Side-chain replacements in a nanobody against a DsrE family protein

Target, a bacterial DsrE family protein: MDGQHLHILWTNADPVVFDKMVLMYAVNSLVRGWWEKVTVILWGETSRLAAADPAVKERIVLAMEQGVKFSACITCAKELGVEQALRDMGLEVISWGPPLTELLKTRAPLLTV

Starting nanobody, numbered sequentially along its chain: QVQLVESGGGMVQPGGSLRLSCAASGFTFSRFNMAWVRRAPGKGPEWVSTIFVLYGWIYYADSVKGRFTISRDNAKNTLYLQMNSLKPEDTALYYCARVTYGRLKDPLKTIDYWGQGTQVTVSS

Structure prediction before any mutation:
């Protein structure tokens, strides 16, 4: 049940890594039924990338329309000054320390990029 | 408000070809995945093909793969289905459909608007 929910911890802010790996796998996973749910976690420079780069913003919005969840760490977003921009895009912005710790301790499906 | 109007159906002999069109209005066509679905006489709906906006992926039902080609023209707000090598089992009412978010497991569940359909009849 929860084993069909993939979390992708997305920390590499290279836009090509985003488009050709993270986004492509996340969307295709839902389309092909490889995972029932996919959450992309923004933590670090990727929060700034998503807030500032119009091309990345647009592709995130399209992917959310396809059912991919995007969620950013609130502490990081506040320290980088992008919290409101990410919320305005429709992203969830929450504390990710405890949920990531739980994912790791339960050995839930977690991909780090 | 959302309107999907299919055309191009008709009668054709086995082995023949037809091209279906679907004129879309009332929404931003270029931002939505689109699909073709068919309903054969006395049967429930069968998913035929979906074309995706993101990355431009295209998927077909096994029964039509290699014979049918889905395409779209975003400038004309039009979806197409080129049907070649038609068989009697392709006889059906063909619907244009707007897809909320595409899933190949249950593709019909992702459809939120249907057209009225255009009839395709393949017989000698």
């Amino acid at each position: 049940m929860d084993g069909q929910h993939l979390h992708i911890l997305w920390t590499n802010a290279d836009p090509v890594v985003f488009d050709k790996m993270v986004l492509m796998y996340a969307v295709n996973s839902l389309v092909r039924g490889w995972w029932e749910k996919v959450t992309v976690i923004l933590w670090g420079e990727t929060s700034r990338l998503a807030a500032a780069d119009p091309a990345v913003k647009e592709r995130i919005v399209l992917a959310m329309e396809q059912g991919v969840k995007f969620s950013a760490c609130i502490t990081c977003a506040k320290e980088l000054g992008v919290e409101q921009a990410l919320r305005d895009m429709g992203l969830e912005v929450i504390s990710w320390g405890p949920p990531l710790t739980e994912l790791l301790k339960t050995r839930a499906p977690l991909l780090t990029v | 408000q959302v309107q999907l109007v299919e055309s191009g159906g008709g009668m054709v002999q086995p082995g023949g070809s037809l091209r279906l069109s679907c004129a879309a209005s009332g929404f931003t066509f270029s931002r939505f995945n689109m699909a073709w679905v068919r309903r054969a006489p006395g049967k429930g709906p069968e998913w035929v093909s979906t074309i995706f906006v993101l990355y431009g992926w295209i998927y077909y039902a096994d029964s039509v793969k290699g014979r049918f080609t889905i395409s779209r023209d975003n400038a004309k707000n039009t979806l197409y289905l080129q049907m070649n090598s038609l068989k009697p089992e392709d006889t059906a009412l063909y619907y244009c459909a707007r897809v909320t978010y595409g899933r190949l497991k249950d593709p019909l569940k992702t459809i939120d608007y249907w057209g009225q359909g255009t009839q395709v009849t393949v017989s000698s």

All structures here, and all verdicts on whether binding rose, fell or held, were computed rather than measured.

Step 1. With L104→W in CDR3, the modelled interface deteriorated. Tryptophan kept leucine's backbone hydrogen bond to target V31 and its packing on V31 and R32. The cost may have come next door, where binder R103 traded its contacts with target L30 and Q66 for a salt bridge to E36.

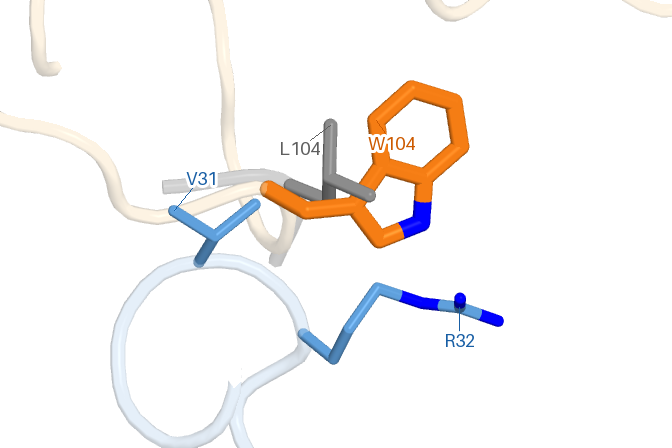
L104→W beside target V31 and R32, with the old side chain gray, the new one orange and target residues blue. Only one of the repeated predictions is pictured each time, with dashes for its possible hydrogen bonds; the text counts only contacts that most of the models share.

Step 2. R31→K in CDR1, together with L104→R, gave a far poorer predicted binder. Originally, R31 formed a salt bridge with target E65, and L104 lay against target V31 and R32. The variant could not be placed reliably, so there were no new contacts to interpret.

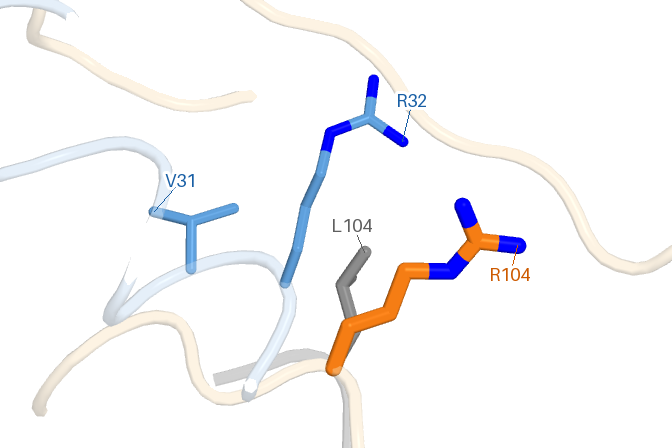
L104→R with target V31 and R32.

Step 3. S30→R and G102→T ranked higher, and both entered the working design. Serine had made no lasting contact, whereas the long, positive arginine reached target E58 for a salt bridge. T102 hydrogen-bonded through its backbone to target Q66, which glycine had only brushed, and binder F52 gained packing on target V27 and Q66. Threonine may have steadied the loop, though either replacement could explain the gain.

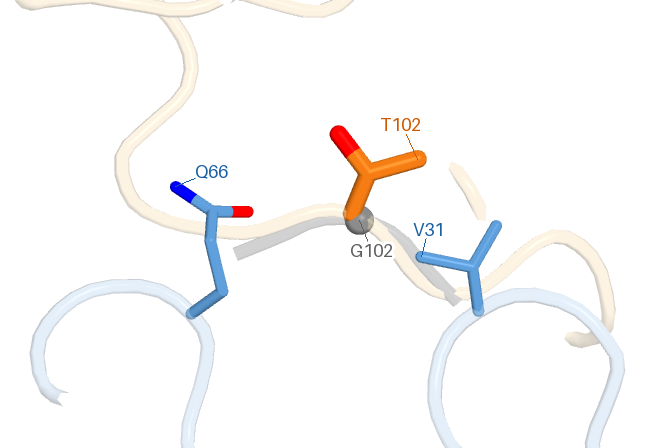
G102→T near target V31 and Q66.

Step 4. The pair R31→H and T102→S came out behind the working design. Histidine rested on target L62 but gave up the E65 salt bridge. Although serine still hydrogen-bonded to target Q66, binder F52 lost its new packing and binder R103 its bond to the Q66 backbone.

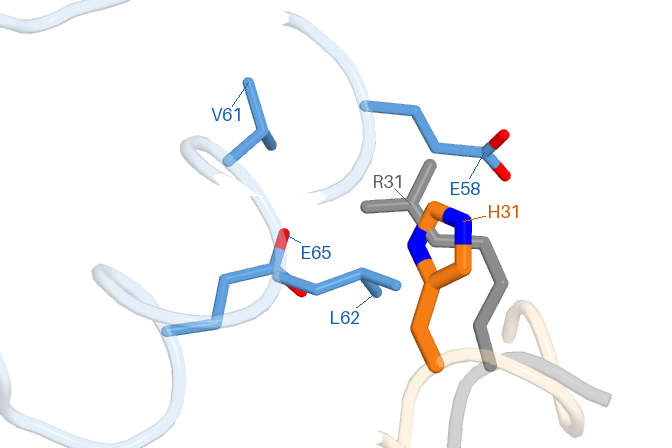
R31→H among target E58, V61, L62 and E65.

Step 5. Combining L54→I in CDR2 with T102→S lowered the ranking. Isoleucine, which branches nearer the backbone, kept target V27 and A63 but exchanged L62 for L23. Position 102 lost its bond to target Q66, and binder F52 again left V27 and Q66, a loss common to both serine variants.

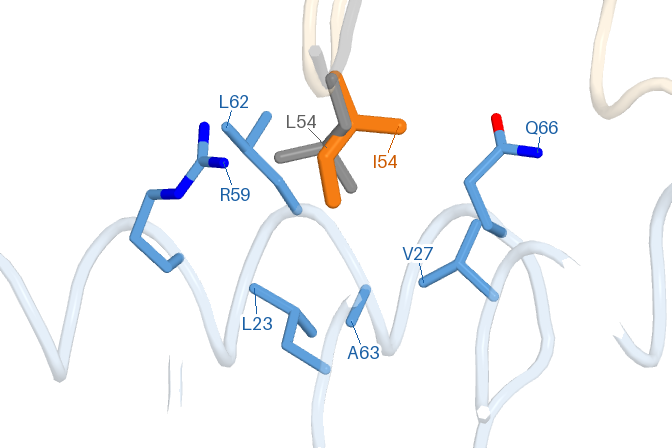
L54→I with target L23, V27, L62 and A63.

Step 6. When I58→T and T100→K were made, the modelled interface improved, and both were carried forward. Before and after, position 58 had no stable target contact and position 100 only grazed target E65 and Q66. The benefit may have been indirect: binder R31 gained packing on target L62 and binder K105 a salt bridge to target E36, although binder L54 left target V27.

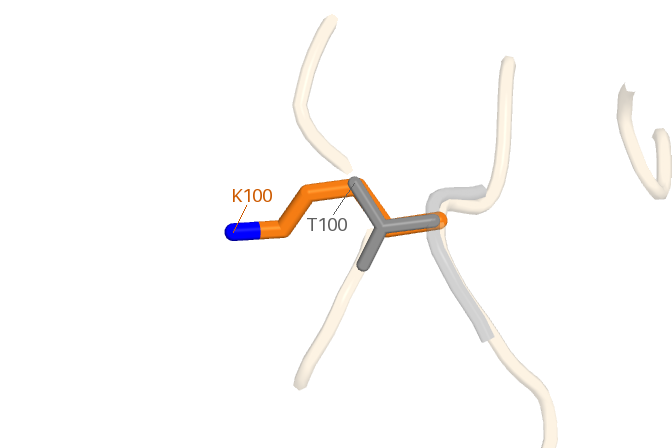
T100→K, with no target residue near enough to draw.

Step 7. R31→K plus Y101→W ranked far lower. Lysine kept the positive charge, yet lost the salt bridge to target E65 and most contact with L62, suggesting that charge alone could not stand in for arginine's reach and shape. Tryptophan lay against target Q66 as tyrosine had.

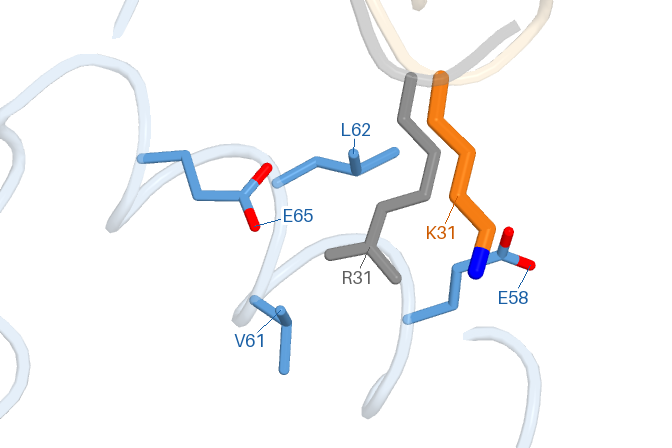
R31→K beside target E58, V61, L62 and E65.

Step 8. After Y55→Q and R103→F, the modelled interface deteriorated sharply. Tyrosine had packed against target L23 and M24 while hydrogen-bonding to the backbone of D19 and M24; glutamine made only glancing contacts. Phenylalanine kept neither arginine's packing on target L30 nor its bond to the Q66 backbone. Either loss could have been costly.

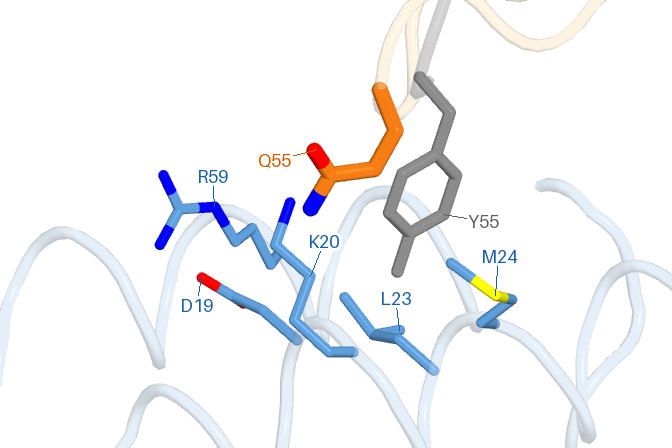
Y55→Q near target D19, L23, M24 and R59.

Step 9. The single replacement W57→L made a much poorer predicted binder. Tryptophan had spanned target M24 and N28, while the smaller leucine touched N28 and V31 and let go of M24. Binder F52 and Y101 also lost packing on target Q66. The broad indole ring probably covered this helical surface in a way leucine could not.

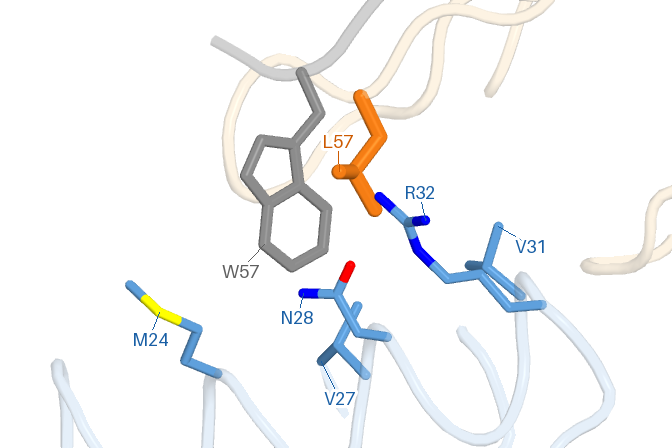
W57→L against target M24, V27, N28, V31 and R32.

Step 10. R31→S with L54→I fell far behind in the prediction. The short serine lost both target L62 and E65, and isoleucine kept target L62 but not R59. Neighbors suffered too: binder R30 lost its salt bridge to target E58, and binder Y55 its packing on target L23.

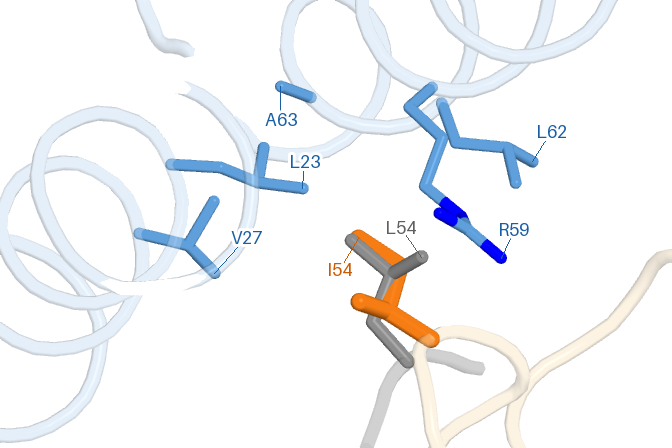
L54→I among target L23, V27, R59, L62 and A63.

Step 11. R30→W and K105→F left the ranking about level and were not kept. The salt bridges to target E58 and E36 both disappeared; tryptophan leaned on E58 and L62 instead, while phenylalanine found no partner. Neither bridge seemed indispensable, though the new packing may have compensated.

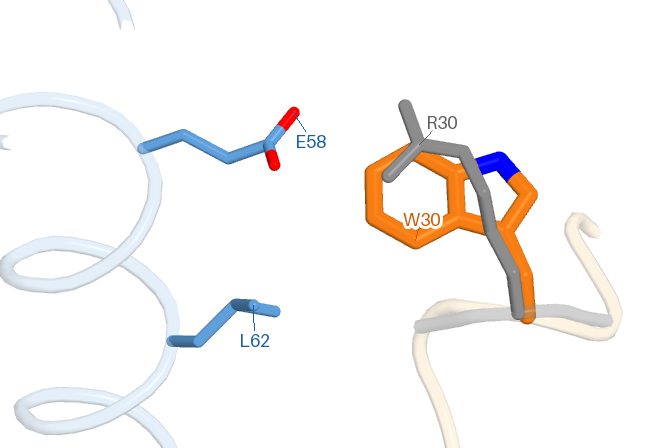
R30→W next to target E58 and L62.

Step 12. A variant carrying R30→Y and W57→F ranked far lower. Tyrosine scarcely reached target E58, where arginine had formed a salt bridge. Phenylalanine held target N28 but lost M24, as leucine had in step 9, suggesting that a smaller aromatic ring was not enough, although its effect was not isolated.

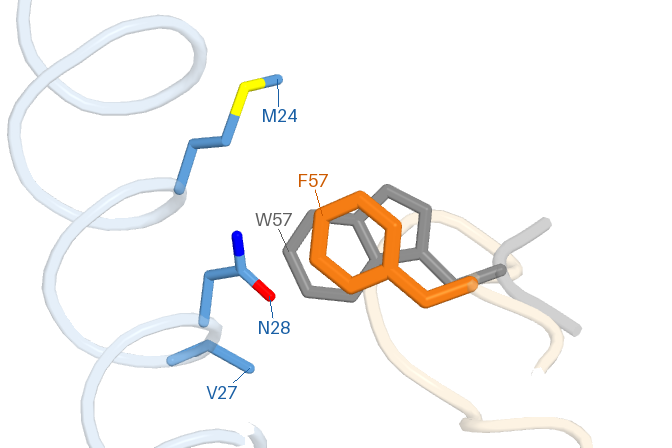
W57→F with target M24, V27 and N28.

Step 13. L54→W alongside R103→F yielded a far poorer predicted binder. Leucine had sat against target R59 and L62, and arginine had engaged target L30 and Q66. No trustworthy arrangement of the new complex emerged, so crowding by the bulky tryptophan remained only a guess.

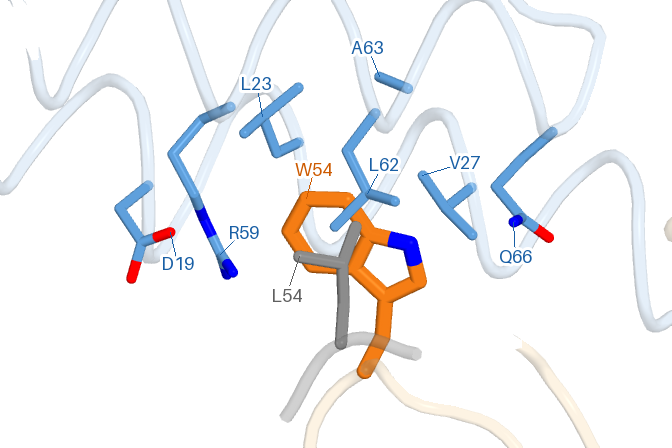
L54→W amid target residues including L23, V27, R59 and L62.

Step 14. With R31→Y and Y55→N, the design came out behind. Y31 only skimmed target E65, losing the salt bridge and the L62 packing. Asparagine hydrogen-bonded to target D19 and R59, but its small polar side chain did not replace the ring's hydrophobic contact with L23 and M24.

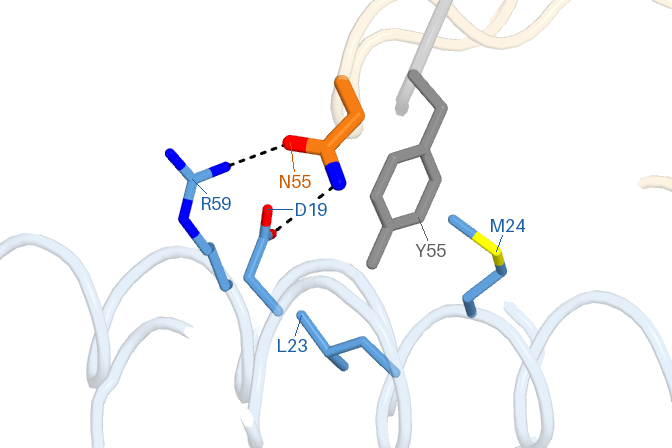
Y55→N beside target D19, L23, M24 and R59.

Step 15. R31→F and L104→V made little difference to the prediction, so the working design stood. Phenylalanine packed against target L62 and E65 and bonded through its backbone to Q66, perhaps offsetting the lost salt bridge. Valine kept both the backbone bond and the packing with target V31, giving up R32.

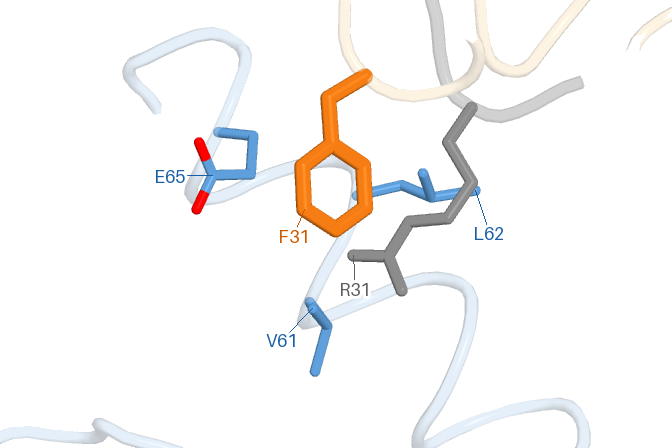
R31→F against target V61, L62 and E65.

Step 16. Y101→A ranked about the same and was not adopted. Removing the ring ended its packing on target Q66, while binder R31 gained contacts with target E65 and Q66. The tyrosine therefore looked dispensable in this setting.

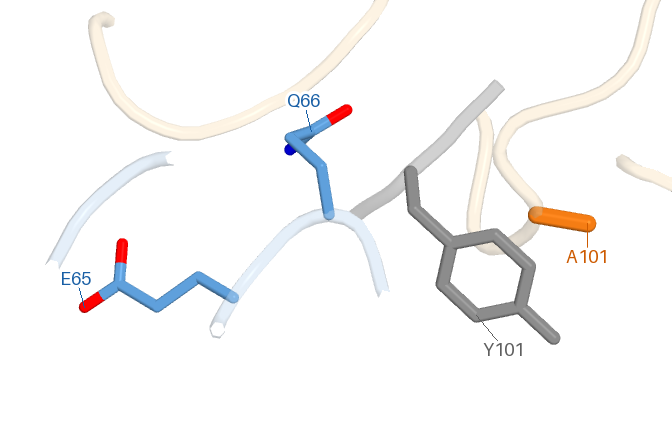
Y101→A near target E65 and Q66.

Step 17. K100→S with K105→H left predicted binding essentially unchanged, and neither was retained. Serine, like lysine, stayed at the fringe of target E65 and Q66. Histidine dropped the salt bridge to target E36, another sign that this bridge mattered little.

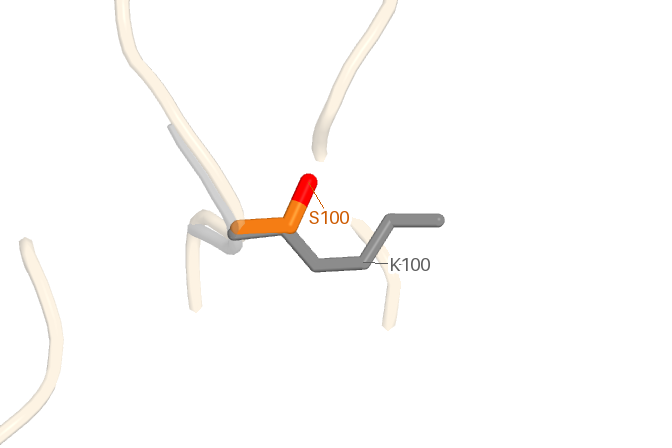
K100→S, with no target residue within drawing range.

Step 18. N33→S in CDR1 came out ahead and joined the working design. Asparagine had hydrogen-bonded to target Q66, which serine hardly touched. Meanwhile, binder R31 gained a salt bridge to target E58, and binder W57 and T102 settled against target V27 and V31, respectively. The smaller side chain may have let its surroundings fit more closely.

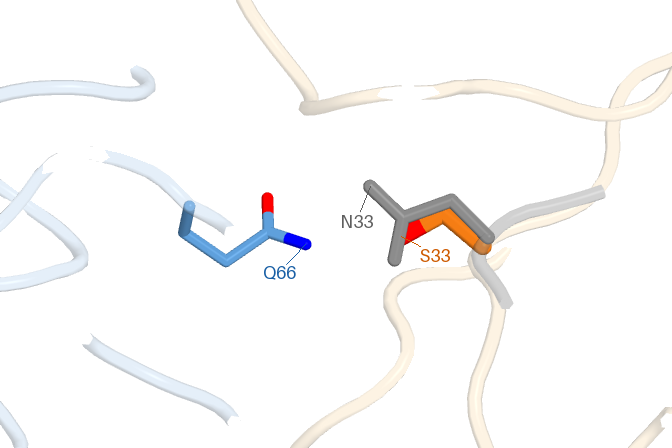
N33→S beside target Q66.

Step 19. On pairing Y101→A with T102→G, the modelled interface deteriorated, and the working design stayed as it was. Alanine still touched target Q66, but glycine lost threonine's packing on target V31 and its backbone bond to Q66. Since Y101→A had been neutral earlier, the flexible glycine was the likelier cause, though position 33 had changed in between.

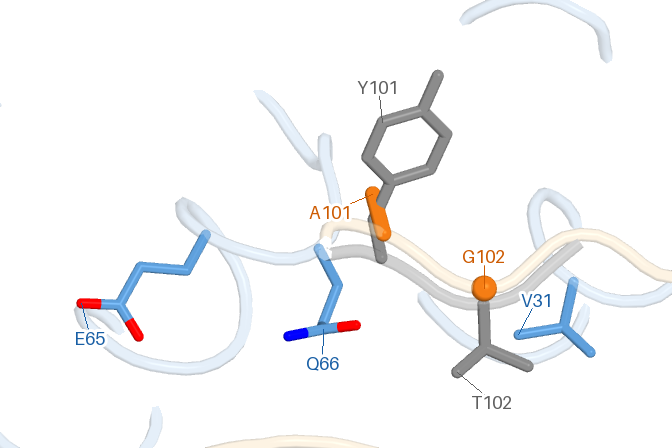
T102→G and Y101→A with target V31, E65 and Q66.

The best design overall carried S30→R, N33→S, I58→T, T100→K and G102→T, and was a far better predicted binder than the start.

Its sequence: QVQLVESGGGMVQPGGSLRLSCAASGFTFRRFSMAWVRRAPGKGPEWVSTIFVLYGWTYYADSVKGRFTISRDNAKNTLYLQMNSLKPEDTALYYCARVKYTRLKDPLKTIDYWGQGTQVTVSS

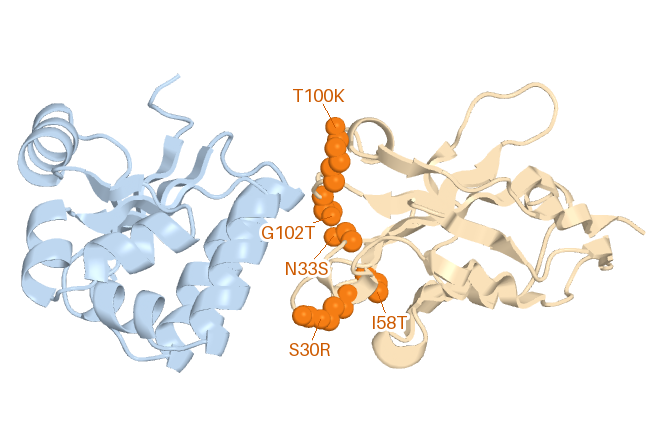
The whole final complex, with the target pale blue, the binder pale orange and side chains that differ from the start as orange spheres.

Against this target, the predictions favored large aromatic side chains in CDR2: Y55 to cover target L23 and M24 while bonding to the backbone, W57 to span target M24, V27 and N28, and F52 against target V27, V31 and Q66. Leucine seemed best at binder position 54, beside target L62, though its alternatives were tested only in pairs. In CDR1, arginines at 30 and 31 suited the target's acidic E58 and E65, with W30 or F31 tolerated where they packed instead, and serine outranked asparagine at 33. In CDR3, the favored arrangement had T102 and R103 hydrogen-bonding to target Q66, and a modest aliphatic residue at 104 bonding through its backbone to target V31. Binder positions 100, 101 and 105 were more forgiving.

The predictions most clearly disfavored shrinking binder W57 to leucine and enlarging L104 to tryptophan. Paired replacements also argued against giving up Y55, T102 or R103, and against any residue at 31 that lost its hold on target E65.